Engineer: What is the target, and where is the site?

Analyst: Ribonuclease HI, which cleaves RNA in RNA-DNA hybrids. The site spans several strands, adjoining loops and a helical stretch rich in charged residues. All structures and binding changes here come from a computational model, not from measurement.

Engineer: The target sequence is: MTYLIANTDAACRGNPGESAIGILIRTSTGQVVKTVSRAIGRMTNNQAEYHAIISALEEASKLGAEELTLIADSELAVKQLTGRYRVKNPGLEPLYAKVKILESKFKKVTYRHVPRERNSDADGLANKAFKS

The starting antibody Fv is: VH: EVQLVESGGGLVQPGGSLRLSCAASGFTLSNYYMSWVRQAPGKGLEWVSLILLGGSTYYADSVKGRFIISRDNSKNTLYLQMNSLRAEDTAVYYCARNSVFDGLVVWGQGTTVTVSS VL: DIQLTQSPSFLSASVGDRVTITCRASQGDDFFAAWYQQKPGKAPKLLIYGADRLHSGVPSRFSGSGSGTEFKLTISSLQPEDFATYYCQQLYSYPSGTFGQGTRLEIK

Computed backbone of the complex, before any changes:
Amino acid sequence: MTYLIANTDAACRGNPGESAIGILIRTSTGQVVKTVSRAIGRMTNNQAEYHAIISALEEASKLGAEELTLIADSELAVKQLTGRYRVKNPGLEPLYAKVKILESKFKKVTYRHVPRERNSDADGLANKAFKS
Amino acid sequence: EVQLVESGGGLVQPGGSLRLSCAASGFTLSNYYMSWVRQAPGKGLEWVSLILLGGSTYYADSVKGRFIISRDNSKNTLYLQMNSLRAEDTAVYYCARNSVFDGLVVWGQGTTVTVSS
Amino acid sequence: DIQLTQSPSFLSASVGDRVTITCRASQGDDFFAAWYQQKPGKAPKLLIYGADRLHSGVPSRFSGSGSGTEFKLTISSLQPEDFATYYCQQLYSYPSGTFGQGTRLEIK
Repeated sequence: MTYLIANTDAACRGNPGESAIGILIRTSTGQVVKTVSRAIGRMTNNQAEYHAIISALEEASKLGAEELTLIADSELAVKQLTGRYRVKNPGLEPLYAKVKILESKFKKVTYRHVPRERNSDADGLANKAFKS
Repeated sequence: EVQLVESGGGLVQPGGSLRLSCAASGFTLSNYYMSWVRQAPGKGLEWVSLILLGGSTYYADSVKGRFIISRDNSKNTLYLQMNSLRAEDTAVYYCARNSVFDGLVVWGQGTTVTVSS
Repeated sequence: DIQLTQSPSFLSASVGDRVTITCRASQGDDFFAAWYQQKPGKAPKLLIYGADRLHSGVPSRFSGSGSGTEFKLTISSLQPEDFATYYCQQLYSYPSGTFGQGTRLEIK
């Protein structure tokens, strides 16, 4: 799996609140190779989004990806990870640092922001975790 | 071999209905985003509808409320239910499989719908 | 209201020429940009996806580039089989995905 694309989203019941993540990983031709639907405990919306990104990086690395494009509907996380915003929040700093360490396992990681409707499958996977 | 085959086109009067089918072979349809695209005679391509993995659907404004995209995973088949047809719906209709970037990697050969009195 | 404007609408060129077709979207991201070739009576054929990624089996004389809302298709050395109509596509925000109006390429 040389090049993979991950859609990530988080769902939260409050901010902070009980949170879950959804991850969809596909090849460039659109073949699904992994899905994740997992409850991750109580945290803020922004923390949950970072956990979804961390899990996507971990799963893509396990699948042997050399290049990853990570698609999220969190404008804040994408702008922070692409260097457009500084990370000043103490609750986010350790998560940001972990993302940067995980990036080193890849030849290239690209972050893209998309409108919510382009990310609805990842949102559905996150919400599915609340039913279990 | 990966293949898409459309069927169900024909001549229909304005206000009528028609259901198009797209049979997929060589891949599992439910593992991919799928689109309908149409082309009026002598005109360009027009995106019509999209269905995502979880079943979310999207439509061009020109068909919203009149057309319904769906799939039957047990038959590996995509559908387009077209209601309240108008003359401007006259076109060749293609089904297509989306890449992750929504580039349409696999196309059928098309089925023709003619809406005329 | 998303608009996808493709230029030129018509292009006449000689075998061996370098040609460029431009597509400009009113909003969106070149990441979701694609280019297609269509010959008369045939279904369209994908050339480029993700703005600059060459689809498998497409000759290397075809290339794509993009910068935000503007993206281009280039044929580095035009061949006789490249007679066709070319379409850009961007499907960034549902339901507003569109195709450009097309560029008819004729060889002089």

Analyst: Numbering is sequential along each chain. H: marks the heavy chain and L: the light; unprefixed residues are the target's.

Engineer: Is this binder improved by H:D102Y with L:R53V?

Analyst: It appears not; predicted binding worsens sharply. H:D102 in CDR-H3 forms a salt bridge with R118, while L:R53 in CDR-L2 pairs with E67 and hydrogen-bonds to Y3. Removing both charges plausibly costs both bridges, but the variant has no reliable pose to inspect.

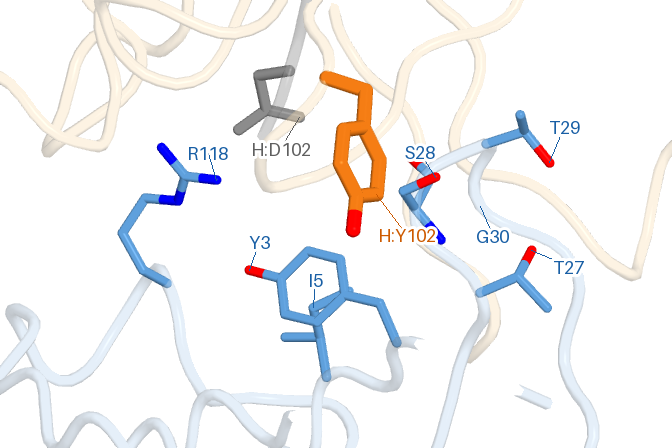
H:D102Y laid onto the earlier pose with R118, S28 and T29, showing the old side chain in gray, the new in orange and the target in blue. Each close-up shows one of several predicted models, with close polar atoms joined by dashes; only those that persist from model to model count as bonds in the text.

Engineer: Is binding enhanced by H:R97N with L:R53W?

Analyst: No, it is predicted to be greatly diminished, again without a trustworthy pose. H:R97 in CDR-H3 only grazes T29. Tryptophan at L:53 cannot supply a positive charge for E67, which may matter, though the swaps cannot be separated.

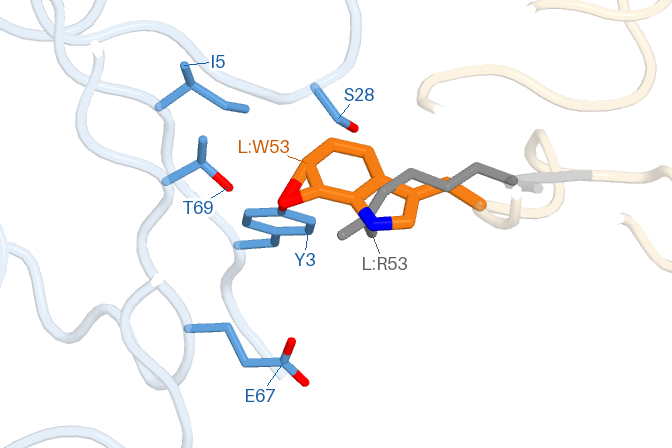
L:R53W with target residues Y3 and E67.

Engineer: Is H:L53K with L:Y94E bad news for binding?

Analyst: Yes, modelled binding suffers badly, and the complex cannot be placed confidently. H:L53 in CDR-H2 rests against L24 and D121; L:Y94 in CDR-L3 lies against E117 and R118, hydrogen-bonding to the latter. Lysine may suit hydrophobic L24 poorly, and glutamate may repel E117.

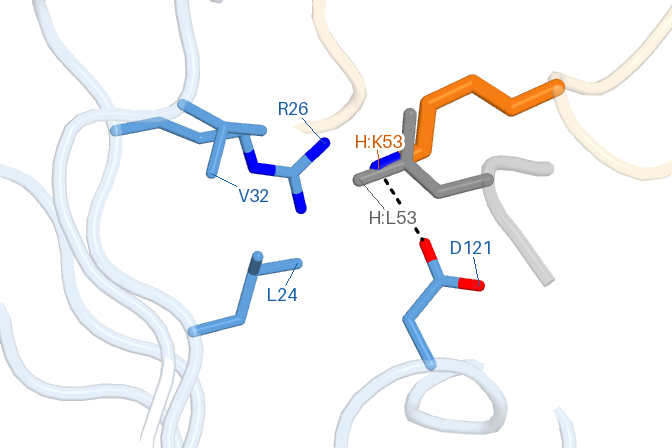
H:L53K with L24, R26, V32 and D121.

Engineer: How would you classify H:V100H with L:F32N?

Analyst: Strongly affinity-reducing in the prediction, with no dependable pose. H:V100 in CDR-H3 nestles among I5, R26 and S28, hydrogen-bonding to S28 backbone to backbone. L:F32 in CDR-L1 covers V114 and R118. Histidine may crowd the first spot, while asparagine offers the second little nonpolar surface.

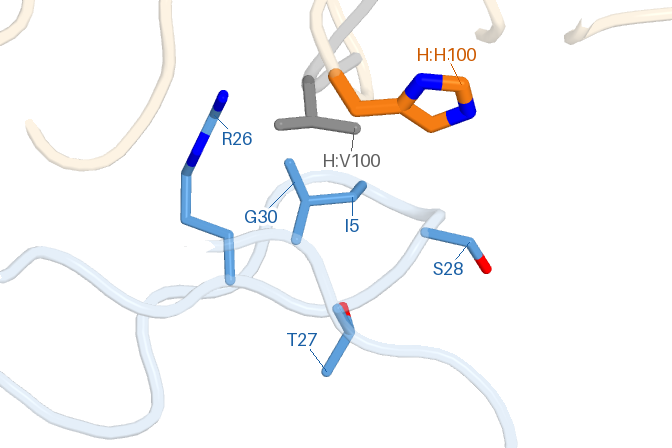
H:V100H with I5, R26 and S28.

Engineer: Is H:S99A with L:R53K worse than the best design so far, still the starting one?

Analyst: Yes, it is predicted to be worse. Alanine in CDR-H3 touches T29 as serine does. Lysine keeps the E67 bridge and Y3 contact but loses the hydrogen bond to Y3. The salt bridges from H:D102 to R118 and L:D29 to R112 also vanish, so preserving a charge need not preserve the wider interface.

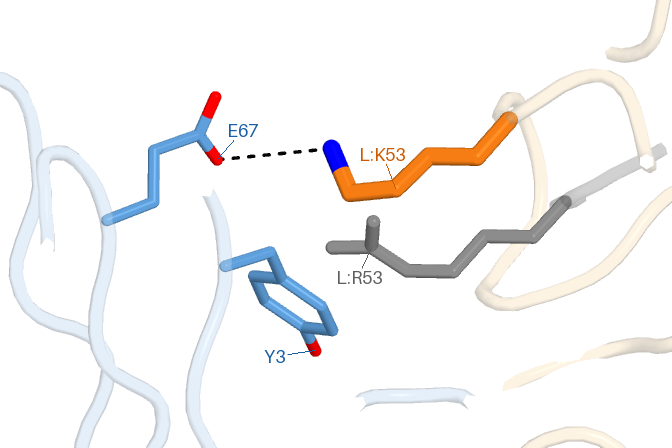
L:R53K with Y3 and E67.

Engineer: Do H:S56K and H:S99G improve the binder?

Analyst: It appears so; predicted binding rises, and both carry forward. Position H:56 in CDR-H2 only brushes S120 with either residue. Glycine trades serine's T29 contact for faint contacts with R26 and the S28 to G30 loop. Elsewhere, H:L52 reaches D121, H:L53 reaches V32 and H:Y58 hydrogen-bonds to S120, although H:F101 leaves Y3. Glycine's flexibility might let the loops settle, but neither swap is isolated.

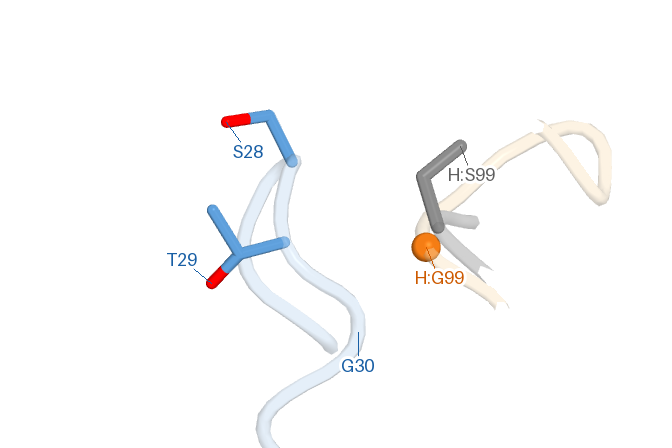
H:S99G with S28, T29 and G30.

Engineer: Does H:R97H with H:D102Y enhance binding?

Analyst: No, computed binding is diminished. Histidine, like arginine, hardly reaches T29. Tyrosine leans on R118 and hydrogen-bonds to its backbone, which probably fails to replace aspartate's charge pairing. L:R53 also ends up near the like-charged K108, and H:Y58 loses its bond to S120.

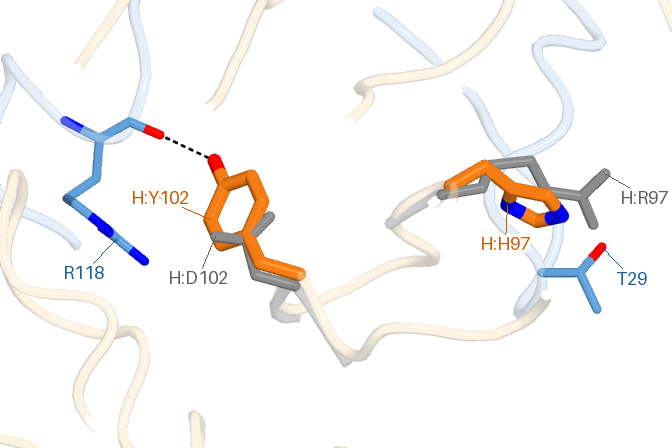
H:D102Y and H:R97H with R118 and T29.

Engineer: Does L:Y49T spell trouble?

Analyst: Yes, predicted binding falls steeply. This framework tyrosine rests on S28, whereas the shorter threonine makes no lasting target contact. H:F101 also loses I5, L:F31 loses R112, and L:F32 shifts from V114 to R112. The ring seems to support the neighboring aromatic contacts as well as its own.

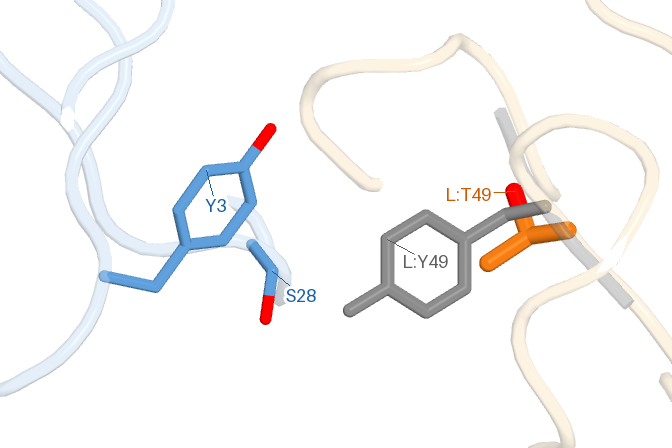
L:Y49T with Y3 and S28.

Engineer: Is H:K56N with H:V100A affinity-enhancing, affinity-reducing or neutral?

Analyst: About neutral in the model, so neither is kept. Asparagine gains a hydrogen bond to S120. Alanine retains I5 and the S28 backbone bond, and adds a backbone bond to R26. A bridge from L:D30 to R84 appears while the one from H:D102 to R118 disappears; gains and losses may cancel.

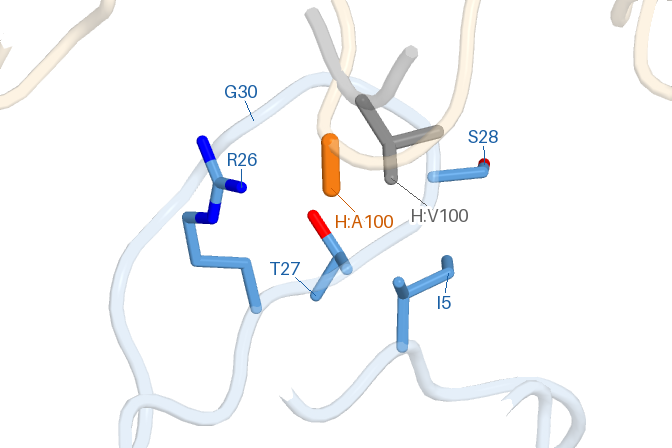
H:V100A with I5, R26 and S28.

Engineer: Does H:Y33W with H:Y58F bind less well than the best design so far?

Analyst: Yes, it is expected to. Tryptophan at H:33 in CDR-H1 keeps the R26 contact and D121 hydrogen bond, but no longer sits snugly against D121. Phenylalanine at H:58 in CDR-H2 lacks the hydroxyl, losing bonds to S120 and the E117 backbone, and lies against R118 instead. Either swap could contribute.

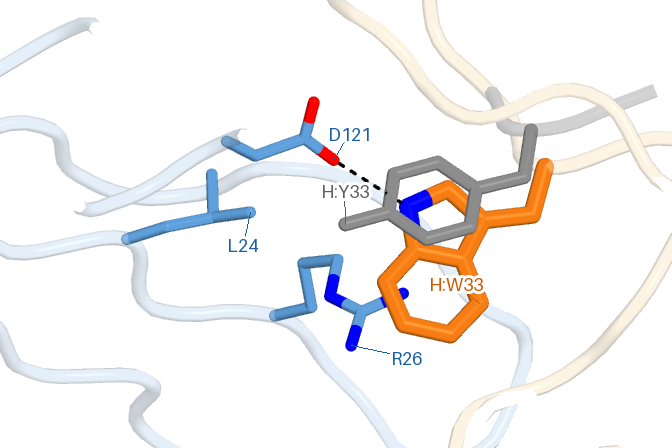
H:Y33W with L24, R26 and D121.

Engineer: Is the binder improved by H:D102Q?

Analyst: It appears not; predicted binding worsens. Neutral glutamine only skims R118, where aspartate forms a salt bridge, and H:L53 loses V32. This lone swap, consistent with the tyrosine designs, suggests that negative charge matters here.

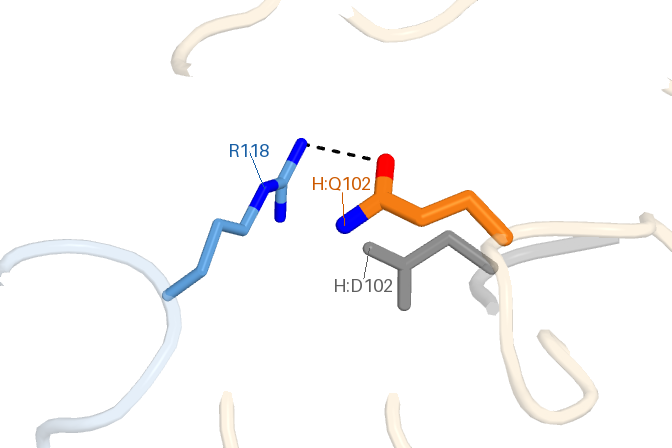
H:D102Q with R118.

Engineer: Is binding enhanced by L:L91S?

Analyst: Yes, it is enhanced in the prediction, and the swap is kept. This CDR-L3 position hydrogen-bonds to R118 through its backbone with either residue, so the contacts do not explain the gain. A small polar side chain may simply fit better near that arginine.

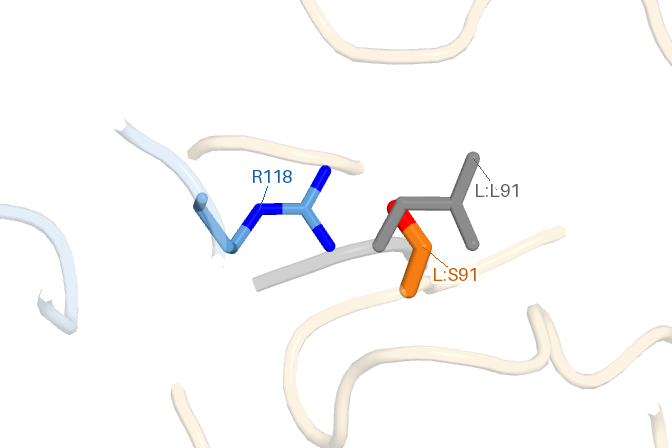
L:L91S with R118.

Engineer: Is H:G54L with H:V100A bad news?

Analyst: No, good news: modelled binding rises, and both carry forward. Leucine in CDR-H2 keeps glycine's backbone bond to D121 and adds nonpolar surface against D121 and G124 on the helix. Alanine holds I5 and S28, backbone bond included, but gives up R26. H:R97 gains a hydrogen bond to the T29 backbone. Leucine's added contact is a plausible cause, though it is never tested alone.

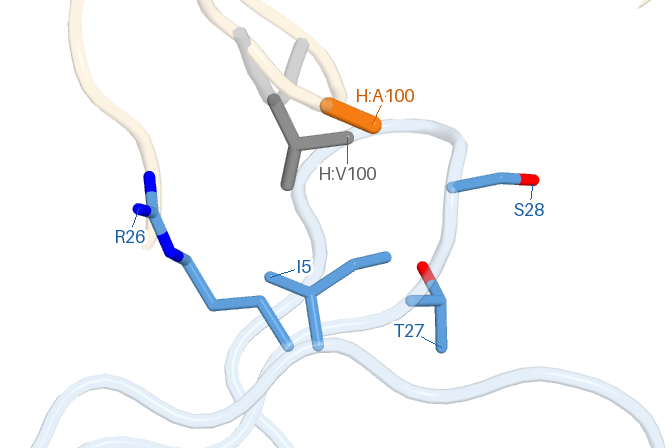
H:V100A with I5, R26 and S28.

Engineer: How would you classify L:F31I with L:G97L?

Analyst: Roughly neutral for predicted affinity; neither is kept. Phenylalanine in CDR-L1 lies against T69 and R112, while isoleucine merely brushes R112. Position L:97 in CDR-L3 stays off the target either way. New contacts, including a backbone bond from L:D30 to R112, may compensate for the missing ring.

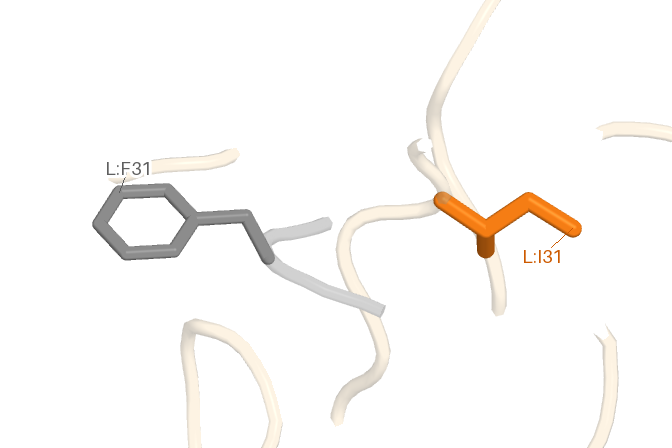
L:F31I with the old binder laid onto the new pose, and no target residue near enough to draw.

Engineer: Which design is best overall?

Analyst: The one carrying H:G54L, H:S56K, H:S99G, H:V100A and L:L91S. Its modelled interface is confident, and it is predicted to bind far better than the start.

Its sequence is: VH: EVQLVESGGGLVQPGGSLRLSCAASGFTLSNYYMSWVRQAPGKGLEWVSLILLLGKTYYADSVKGRFIISRDNSKNTLYLQMNSLRAEDTAVYYCARNGAFDGLVVWGQGTTVTVSS VL: DIQLTQSPSFLSASVGDRVTITCRASQGDDFFAAWYQQKPGKAPKLLIYGADRLHSGVPSRFSGSGSGTEFKLTISSLQPEDFATYYCQQSYSYPSGTFGQGTRLEIK

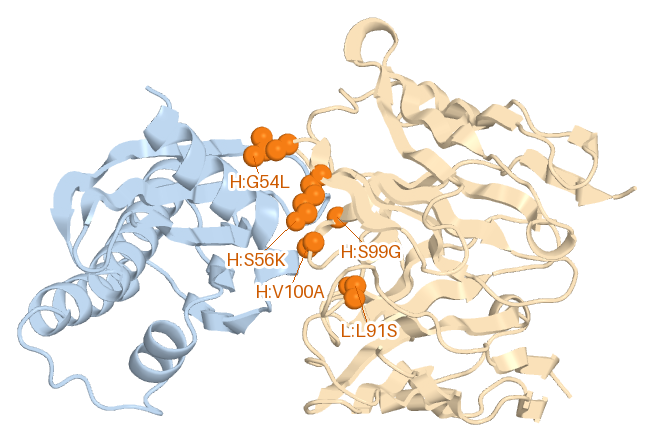
The whole final complex, with the target pale blue, the binder pale orange and side chains that differ from the start as orange spheres.

Engineer: What does this target want from a binder?

Analyst: The predictions favor complementary charges: aspartate at H:102 for R118 and, less directly tested, arginine at L:53 for E67, with L:D29 pairing with R112. Along the helix, they favor leucines at H:52 through H:54 around D121, reaching L24, V32 and G124, and tyrosines at H:33 and H:58 for hydrogen bonds to D121, E117 and S120.

Aromatic rings carry much of the rest: L:Y49 on S28, H:F101 on I5, T69 and I71, L:F32 on V114 and R118, and L:Y94 on E117 and R118. Small residues suit L:91 and apparently H:99 and H:100, the latter holding S28 through its backbone.

The clearest things to avoid are shortening L:Y49 to threonine and neutralizing H:D102. On evidence from paired swaps only, the predictions also disfavor replacing L:R53, putting histidine at H:100 or asparagine at L:32, adding charge at H:53 or L:94, and changing the H:33 and H:58 tyrosines.